# Fitting a minibinder to an NTF2-related export protein

Our target is an NTF2-related export protein from Caenogastropoda, possibly just one domain of it.

Here is its sequence: MAPPEPELKDKAEQADQAAKAFSDLYYEYFDKKRHAIKNLYHDSANLIWNGRAVSGKDAIVKFLEELPTSYTNLSSLDSQPVTESAFEGQTTVVVSTFGLVKYQDNKTQSFYQTFILSSQANVWKIVSDNYRFLEASSGAGT

And here is our 63-residue starting design: EALRRYLEALRRYPSPPLLYIPGRPVVFARRIQLEDGSSLRVFEAIYPDGSRYFEIEEFPRPQ

Predicted structure:
């Protein structure tokens, strides 16, 4: 099995580095600086939270700020570079996170979250956000 | 050895939602925290015929 072309590997490495930096910042804001999380969302972003759709940055931020204080530990981080570019200097990365979250004094739950990130002028914004609790994880679904 | 550990870990982790482009390989990266405190960094490619390429880097548990 031959390795892929070097250009594809370089794009995957760049996506990995962006995903790591983004996820570190996202969950720091989500857990410790929730009021700042608005800076990470594109104005026209959408969120699907456990099947509930929330459209637009202002509505998303209001929804997230109403959630209890959280503590997040990631177990995995996945990233895929998307080679579609309709605008000069714009890139797209799909980022997925899996781990444990504890809201206030609730039991720890497993969750899975997928972001579509768009970068323009090296500024990353969330265009799409999908968040789900996973059944059958420790403490979840009881 | 690293590949074996990665494949075993996949049984515990959800698969990423990959975007496939007909006729082109899909490339992606993964970072996985293992139960013993070590971690894996994985580069993976899936070719149109379904075959896969892996590069796996293992990081020991911080002391």
């Amino acid at each position: 099995m031959a390795p892929p072309e070097p250009e594809l590997k370089d794009k995957a490495e760049q996506a990995d580095q962006a995903a790591k930096a983004f996820s570190d910042l996202y969950y720091e804001y989500f857990d410790k600086k929730r009021h700042a999380i608005k800076n990470l969302y594109h104005d026209s972003a959408n969120l699907i939270w456990n099947g509930r759709a929330v459209s637009g940055k202002d509505a998303i931020v209001k929804f997230l700020e109403e959630l209890p204080t959280s503590y997040t530990n990631l177990s995995s981080l996945d990233s895929q570079p998307v080679t579609e570019s309709a605008f000069e200097g714009q890139t797209t990365v799909v980022v997925s996170t899996f781990g444990l979250v504890k809201y206030q004094d609730n039991k720890t739950q497993s969750f899975y979250q997928t972001f579509i990130l768009s970068s323009q002028a090296n500024v990353w914004k969330i265009v799409s956000d999908n968040y789900r609790f996973l059944e059958a994880s420790s403490g979840a679904g009881t | 050895e690293a590949l074996r550990r990665y494949l075993e870990a996949l049984r515990r982790y959800p698969s990423p939602p990959l975007l496939y482009i007909p006729g082109r390989p899909v490339v992606f990266a993964r970072r996985i925290q293992l139960e013993d405190g070590s971690s894996l960094r994985v580069f993976e490619a899936i070719y149109p015929d379904g075959s896969r390429y892996f590069e796996i880097e293992e990081f020991p548990r911080p002391q």

Every structure and outcome you will meet is a model's prediction, with no lab measurement behind it.

The binder's first strand pairs, backbone to backbone, with the target strand carrying Ser75, Leu77 and Ser79. A binder loop lies across the target's sheet near Phe98 and Tyr112, while the binder's second and third strands cover the target's N-terminal tail and the helix after it. We make our swaps in the binder and compare each mutant with the parent, the best design so far.

## The paired strand and its neighbours

We begin with V27D and Y53N. Val27, in the first strand, rests against target Pro4, Leu8, Ala12 and Pro81, and Tyr53, in the third, covers target Ala2 to Pro4. Checked in silico, this looks like a large downgrade, with no reliable pose. Polar side chains probably suit these nonpolar surfaces poorly, though we cannot separate the two swaps.

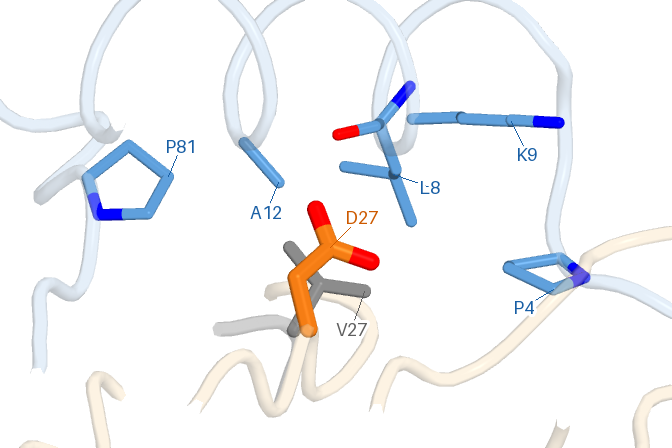
V27D laid onto the parent's pose near target Pro4, Leu8, Ala12 and Pro81, with the old side chain gray, the new one orange and target residues blue. Each close-up shows one of several predicted models, with close polar atoms joined by dashes; only those that persist from model to model count as bonds in the text.

Now take A29I. Ala29 touches target Asp16 and pairs its backbone with Ser79. The swap is likely an improvement, and this mutant becomes the parent. Isoleucine keeps those contacts and reaches target Ala12 and Glu13, plausibly filling space against the helix with a side chain that favors strands. Elsewhere, binder Arg41 gains a salt bridge to target Glu13, and the binder's loop picks up target Val94 and Thr114.

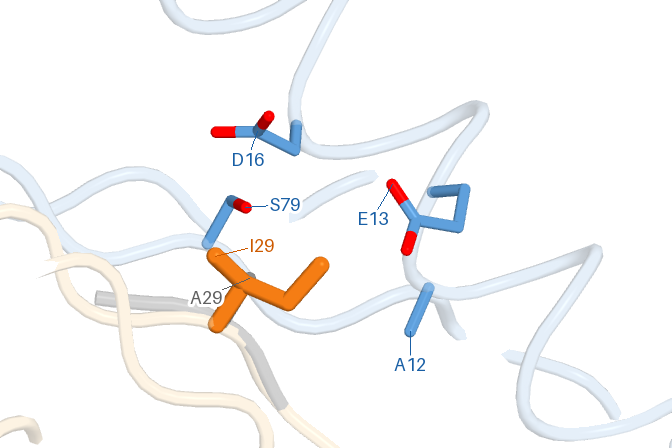
A29I beside target Ala12, Glu13, Asp16 and Ser79.

Next door is R30M, where the arginine lies against target Asp78 and forms a salt bridge with it. Here predicted binding is weaker than the parent's. Methionine still touches Asp78 but has no charge to offer, which probably explains the drop. Binder Glu55 also stops packing against target Lys9.

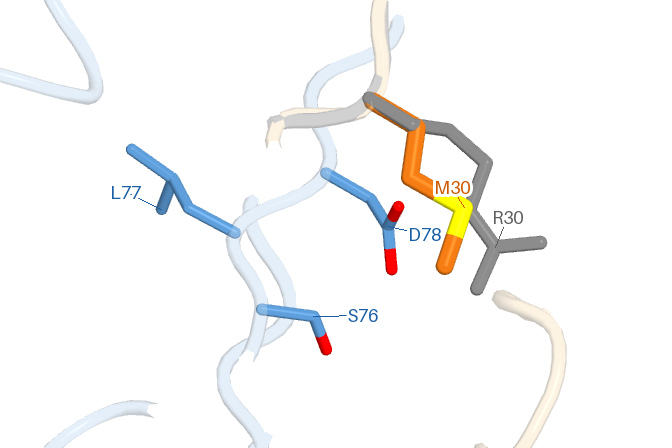
R30M beside target Ser76, Leu77 and Asp78.

## The loop across the target's sheet

Consider P17A with S51E. Pro17, in the loop, touches target Tyr112 and Thr114, while Ser51, in the third strand, touches target Met1. The binder bearing both is predicted to engage the target more tightly, so we carry both forward. Ala17 makes a backbone hydrogen bond to target Tyr112, binder Leu18 gains target Gln80, and Glu51 stays on Met1, although binder Pro25 leaves target Leu8. Replacing proline frees a backbone NH and may let the loop settle, but either swap could be responsible.

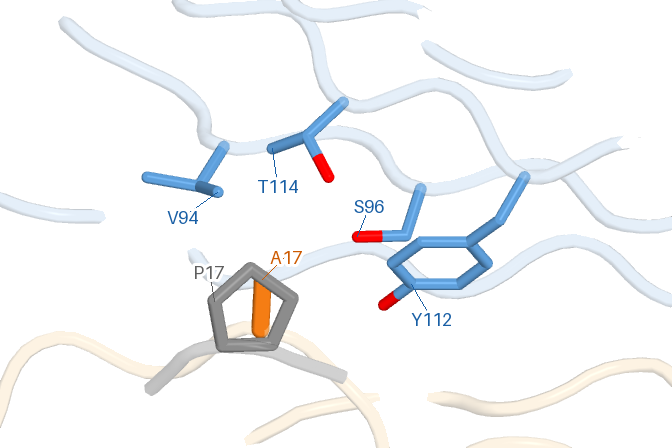
P17A among target Val94, Ser96, Tyr112 and Thr114.

Then come L19I and I29V. Leu19 touches target Val82 and Val94 and hydrogen-bonds through its backbone to Gln80; Ile29 sits against the target's helix. The modelled change in binding is essentially nil, and the parent stays. Ile19 gives up Val82 and Val29 gives up Glu13, but the backbone bonds survive, perhaps why the mutant holds its own.

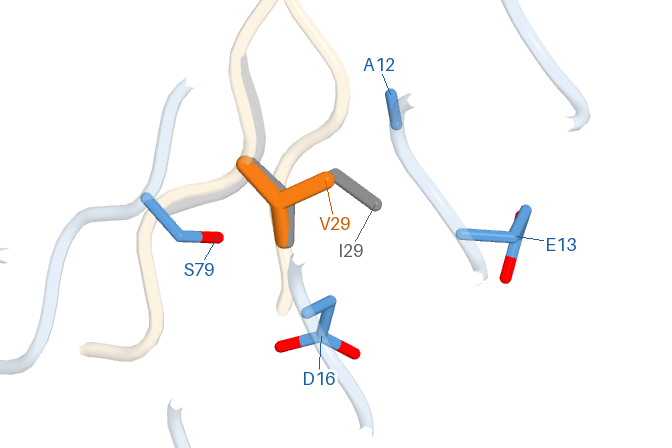
I29V beside target Ala12, Glu13, Asp16 and Ser79.

L19I returns, this time with L10K and E51R. Leu19 has the contacts we just saw, Leu10 in the binder's helix makes no lasting contact, and Glu51 touches target Met1. Predicted affinity turns out higher, and all three swaps enter the parent. Yet Lys10 stays clear of the target, Arg51 still touches Met1, and Ile19 again loses Val82. The contacts don't explain the gain. Added positive charge might suit the target's acidic patches, but that is a guess.

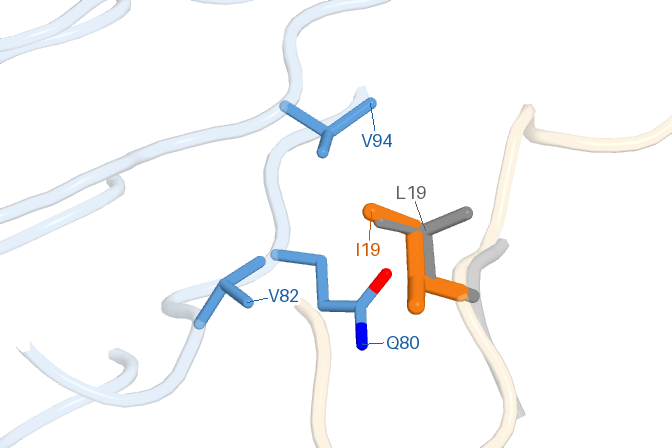
L19I beside target Gln80, Val82 and Val94.

## The binder's helix and the aromatic contacts

With R12Y we change a helix residue that only grazes target Phe98. In silico it looks like a wash. Tyrosine brushes target Phe98 and Ala140, apparently too lightly to matter.

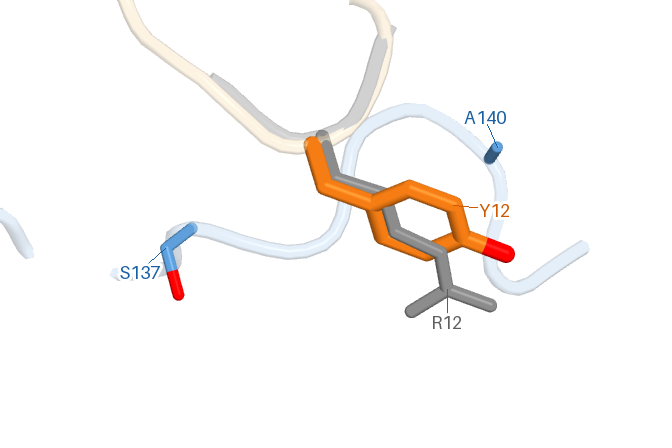
R12Y near target Ser137 and Ala140.

Now combine R12K, at that same position, with Y47H. Tyr47, in the second strand, lies on target Met1 and Pro4 and hydrogen-bonds to the backbone of Ala2. This is likely a major setback, and no trustworthy pose emerges. Since position 12 accepted tyrosine, suspicion falls on His47, which is shorter and may not manage the same packing and hydrogen bond. Neither swap is tested alone, however.

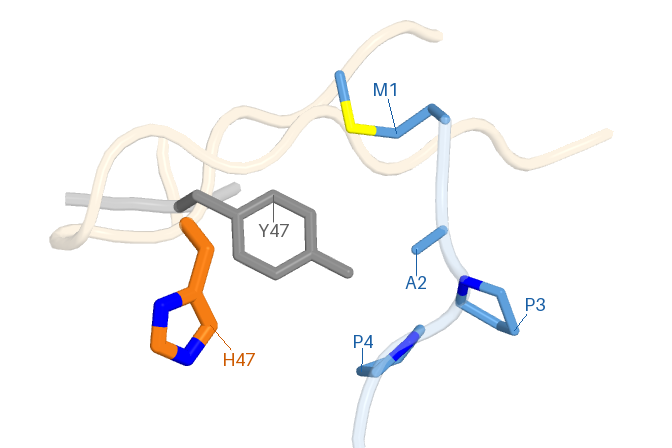
Y47H laid onto the parent's pose beside target Met1, Ala2, Pro3 and Pro4.

What about Y13L? Tyr13 opens the loop, touching target Ser75, Ser76 and Phe98. This mutant's computed binding is on par with the parent's. Leucine keeps Ser76 and Phe98, so an aromatic ring seems optional. Binder Pro25 regains target Leu8, perhaps offsetting losses in the loop, where Ala17 lets go of target Ser96 and Thr114, and Leu18 of target Gln80.

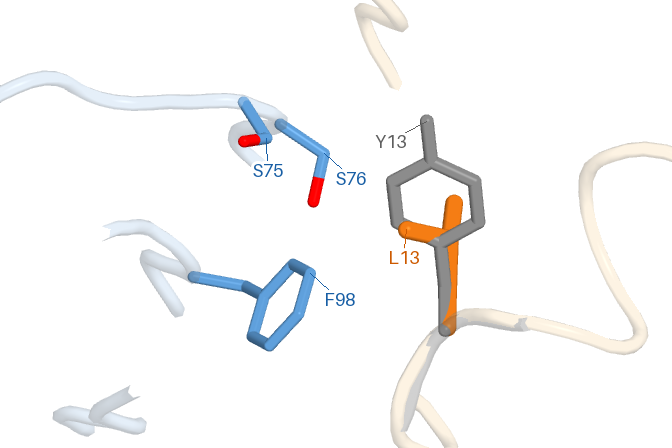
Y13L beside target Ser75, Ser76 and Phe98.

We try R12Y again, now with S15E. Arg12 skims target Phe98, and the backbone of Ser15 hydrogen-bonds to target Tyr112. The mutant is expected to bind about as tightly as the parent. Tyr12 remains marginal and Glu15 keeps the hydrogen bond, which presumably needs no particular side chain.

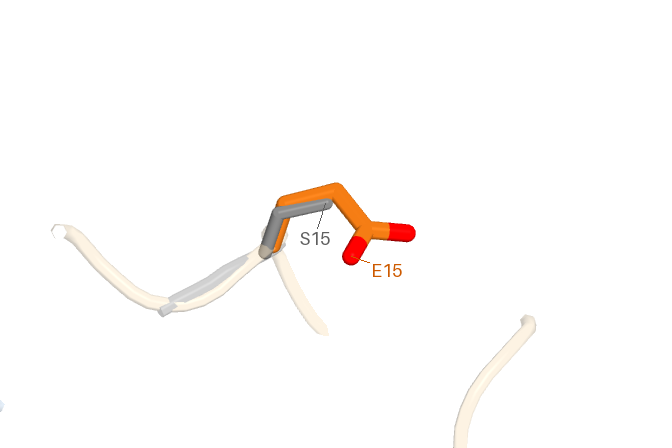
S15E, with no target residue close enough to draw.

Next we pair R11K with F43L. Arg11, in the helix, has no steady partner, whereas Phe43, in the second strand, spans target Pro4, Lys9 and Ala12. The prediction shows no real change in binding. Leucine retains only Lys9, binder Glu55 stops packing on that lysine, and binder Val27 shifts from target Pro81 to Pro4. That shift may partly cover for the missing ring.

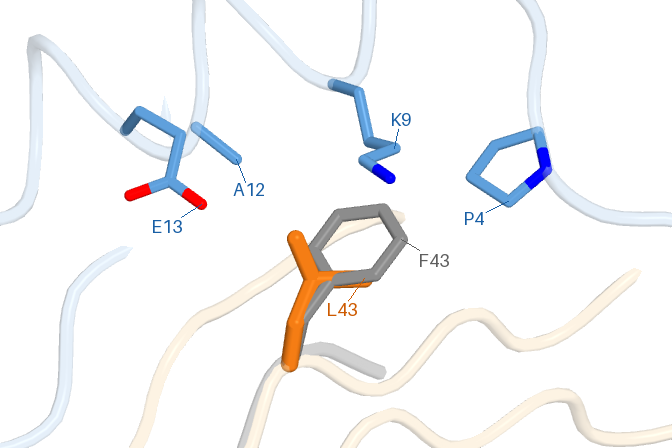
F43L beside target Pro4, Lys9, Ala12 and Glu13.

Now take R11K by itself, replacing that unpartnered arginine. Modelled affinity comes out about the same. Lysine keeps the charge and likewise finds no steady contact, so F43L was probably close to neutral too.

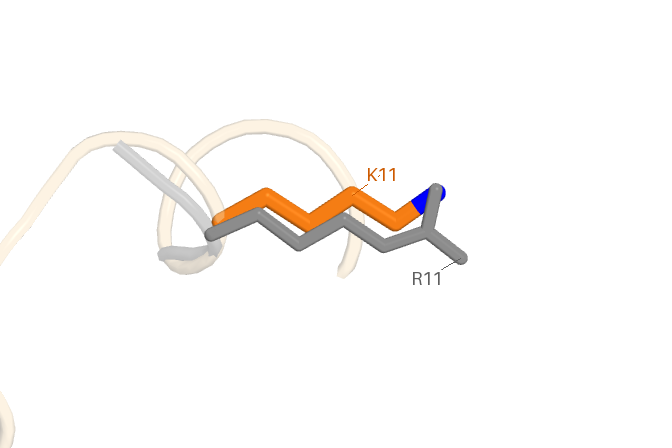
R11K, with no target residue close enough to draw.

## The sheet's packing and salt bridges

Here are I29L and Y47I. Ile29 meets target Ala12, Glu13 and Asp16, and Tyr47 holds the target's tail. Checked computationally, the pair looks like a severe downgrade, leaving no dependable pose. Isoleucine at 47 has neither ring nor hydroxyl. Leucine at 29 branches differently and might fit poorly where alanine, valine and isoleucine all sit. Either or both could be the cause.

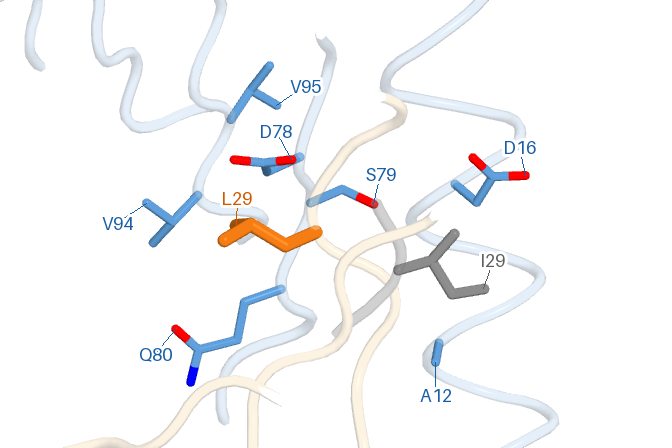
I29L laid onto the parent's pose among target Ala12, Asp16, Asp78, Ser79, Gln80, Val94 and Val95.

We revisit R30M, adding R41K. Arg30 forms a salt bridge with target Asp78, and Arg41, in the second strand, with target Glu13 and Asp16. This is likely a large setback, and the model cannot place the binder with confidence. R30M alone was unfavorable in an earlier parent. Lysine may add to the damage because it spans two carboxylates less readily than arginine.

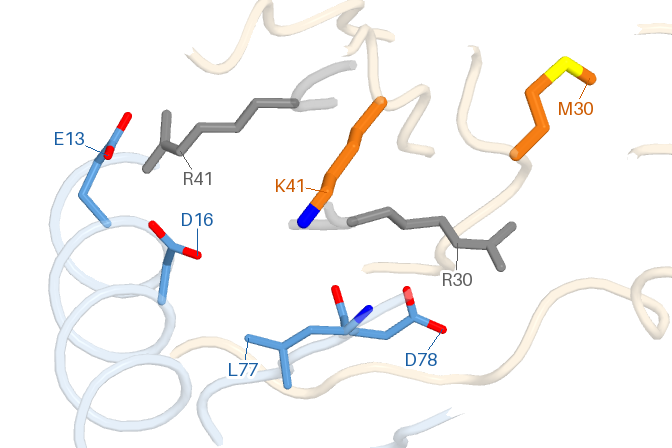
R30M and R41K laid onto the parent's pose near target Glu13, Asp16, Leu77 and Asp78.

## The rim of the interface

Take R11K, S15E and F54Y together. Arg11 and the third strand's Phe54 make no sustained contact, and Ser15 bonds to target Tyr112 through its backbone. Predicted binding is level with the parent's. That bond persists and neither Lys11 nor Tyr54 engages the target, so these side chains seem to matter little.

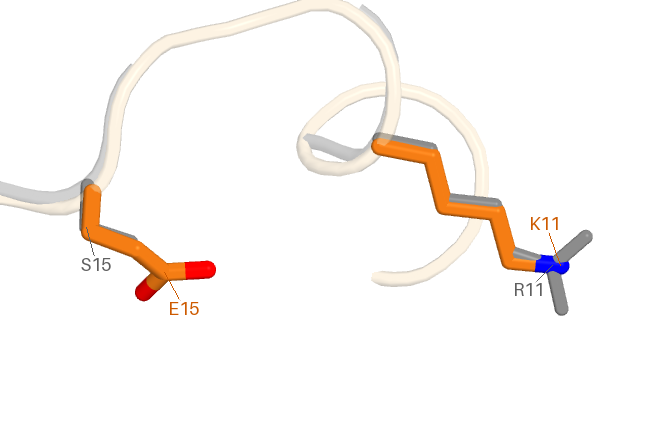
S15E and R11K, with no target residue close enough to draw.

R24E reverses the charge on a loop residue that just brushes target Thr83. This binder is predicted to hold the target about as tightly as the parent does. Glutamate brushes Thr83 too, suggesting little charge preference here.

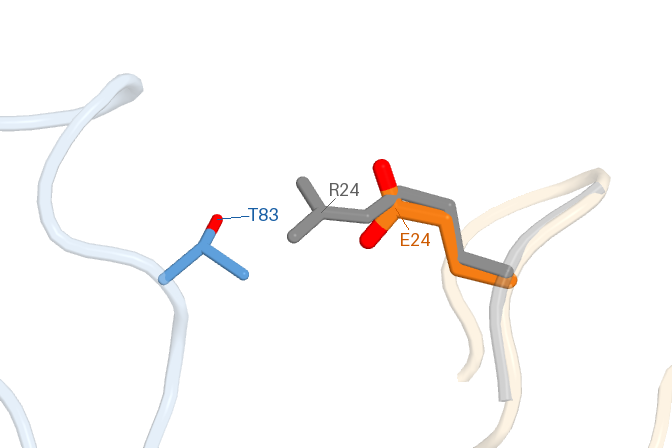
R24E near target Thr83.

## The whole interface

The best design carries L10K, P17A, L19I, A29I and S51R, the last by way of glutamate. Its interface is modelled with confidence, and it is predicted to bind far better than the starting design.

Here is its sequence: EALRRYLEAKRRYPSPALIYIPGRPVVFIRRIQLEDGSSLRVFEAIYPDGRRYFEIEEFPRPQ

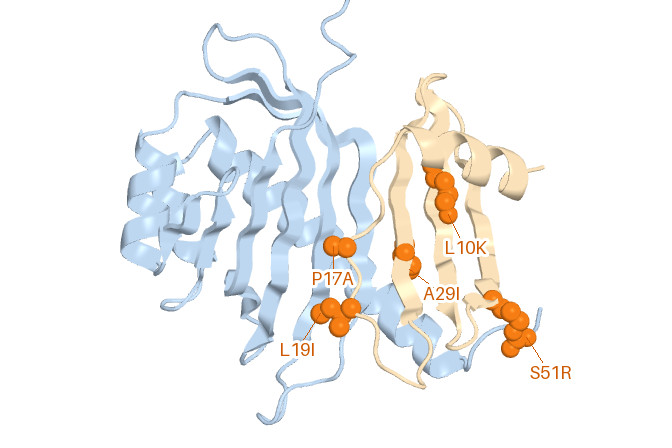
The final complex, with the target pale blue, the binder pale orange and side chains that differ from the start as orange spheres.

So what does this target want? The predictions favor a binder strand paired with target Ser75, Leu77 and Ser79, with a branched hydrophobe at binder position 29. Isoleucine beats alanine there, and valine appears tolerated. They favor arginine at 30 for target Asp78 and, less certainly, at 41 for target Glu13 and Asp16. Against the target's tail and adjoining helix, they favor keeping Val27, Tyr47 and Tyr53, although that evidence comes from paired swaps.

The binder's loop offers backbone hydrogen bonds to target Gln80, Ser96 and Tyr112, with alanine at 17 and isoleucine at 19 in the best design. Leucine can serve at 13 or 43, and positions 11, 12, 15, 24 and 54 look forgiving. What the predictions warn against is removing the charge at 30, putting polar residues at 27 and 53 together, or giving up the tyrosine that holds the target's tail at 47.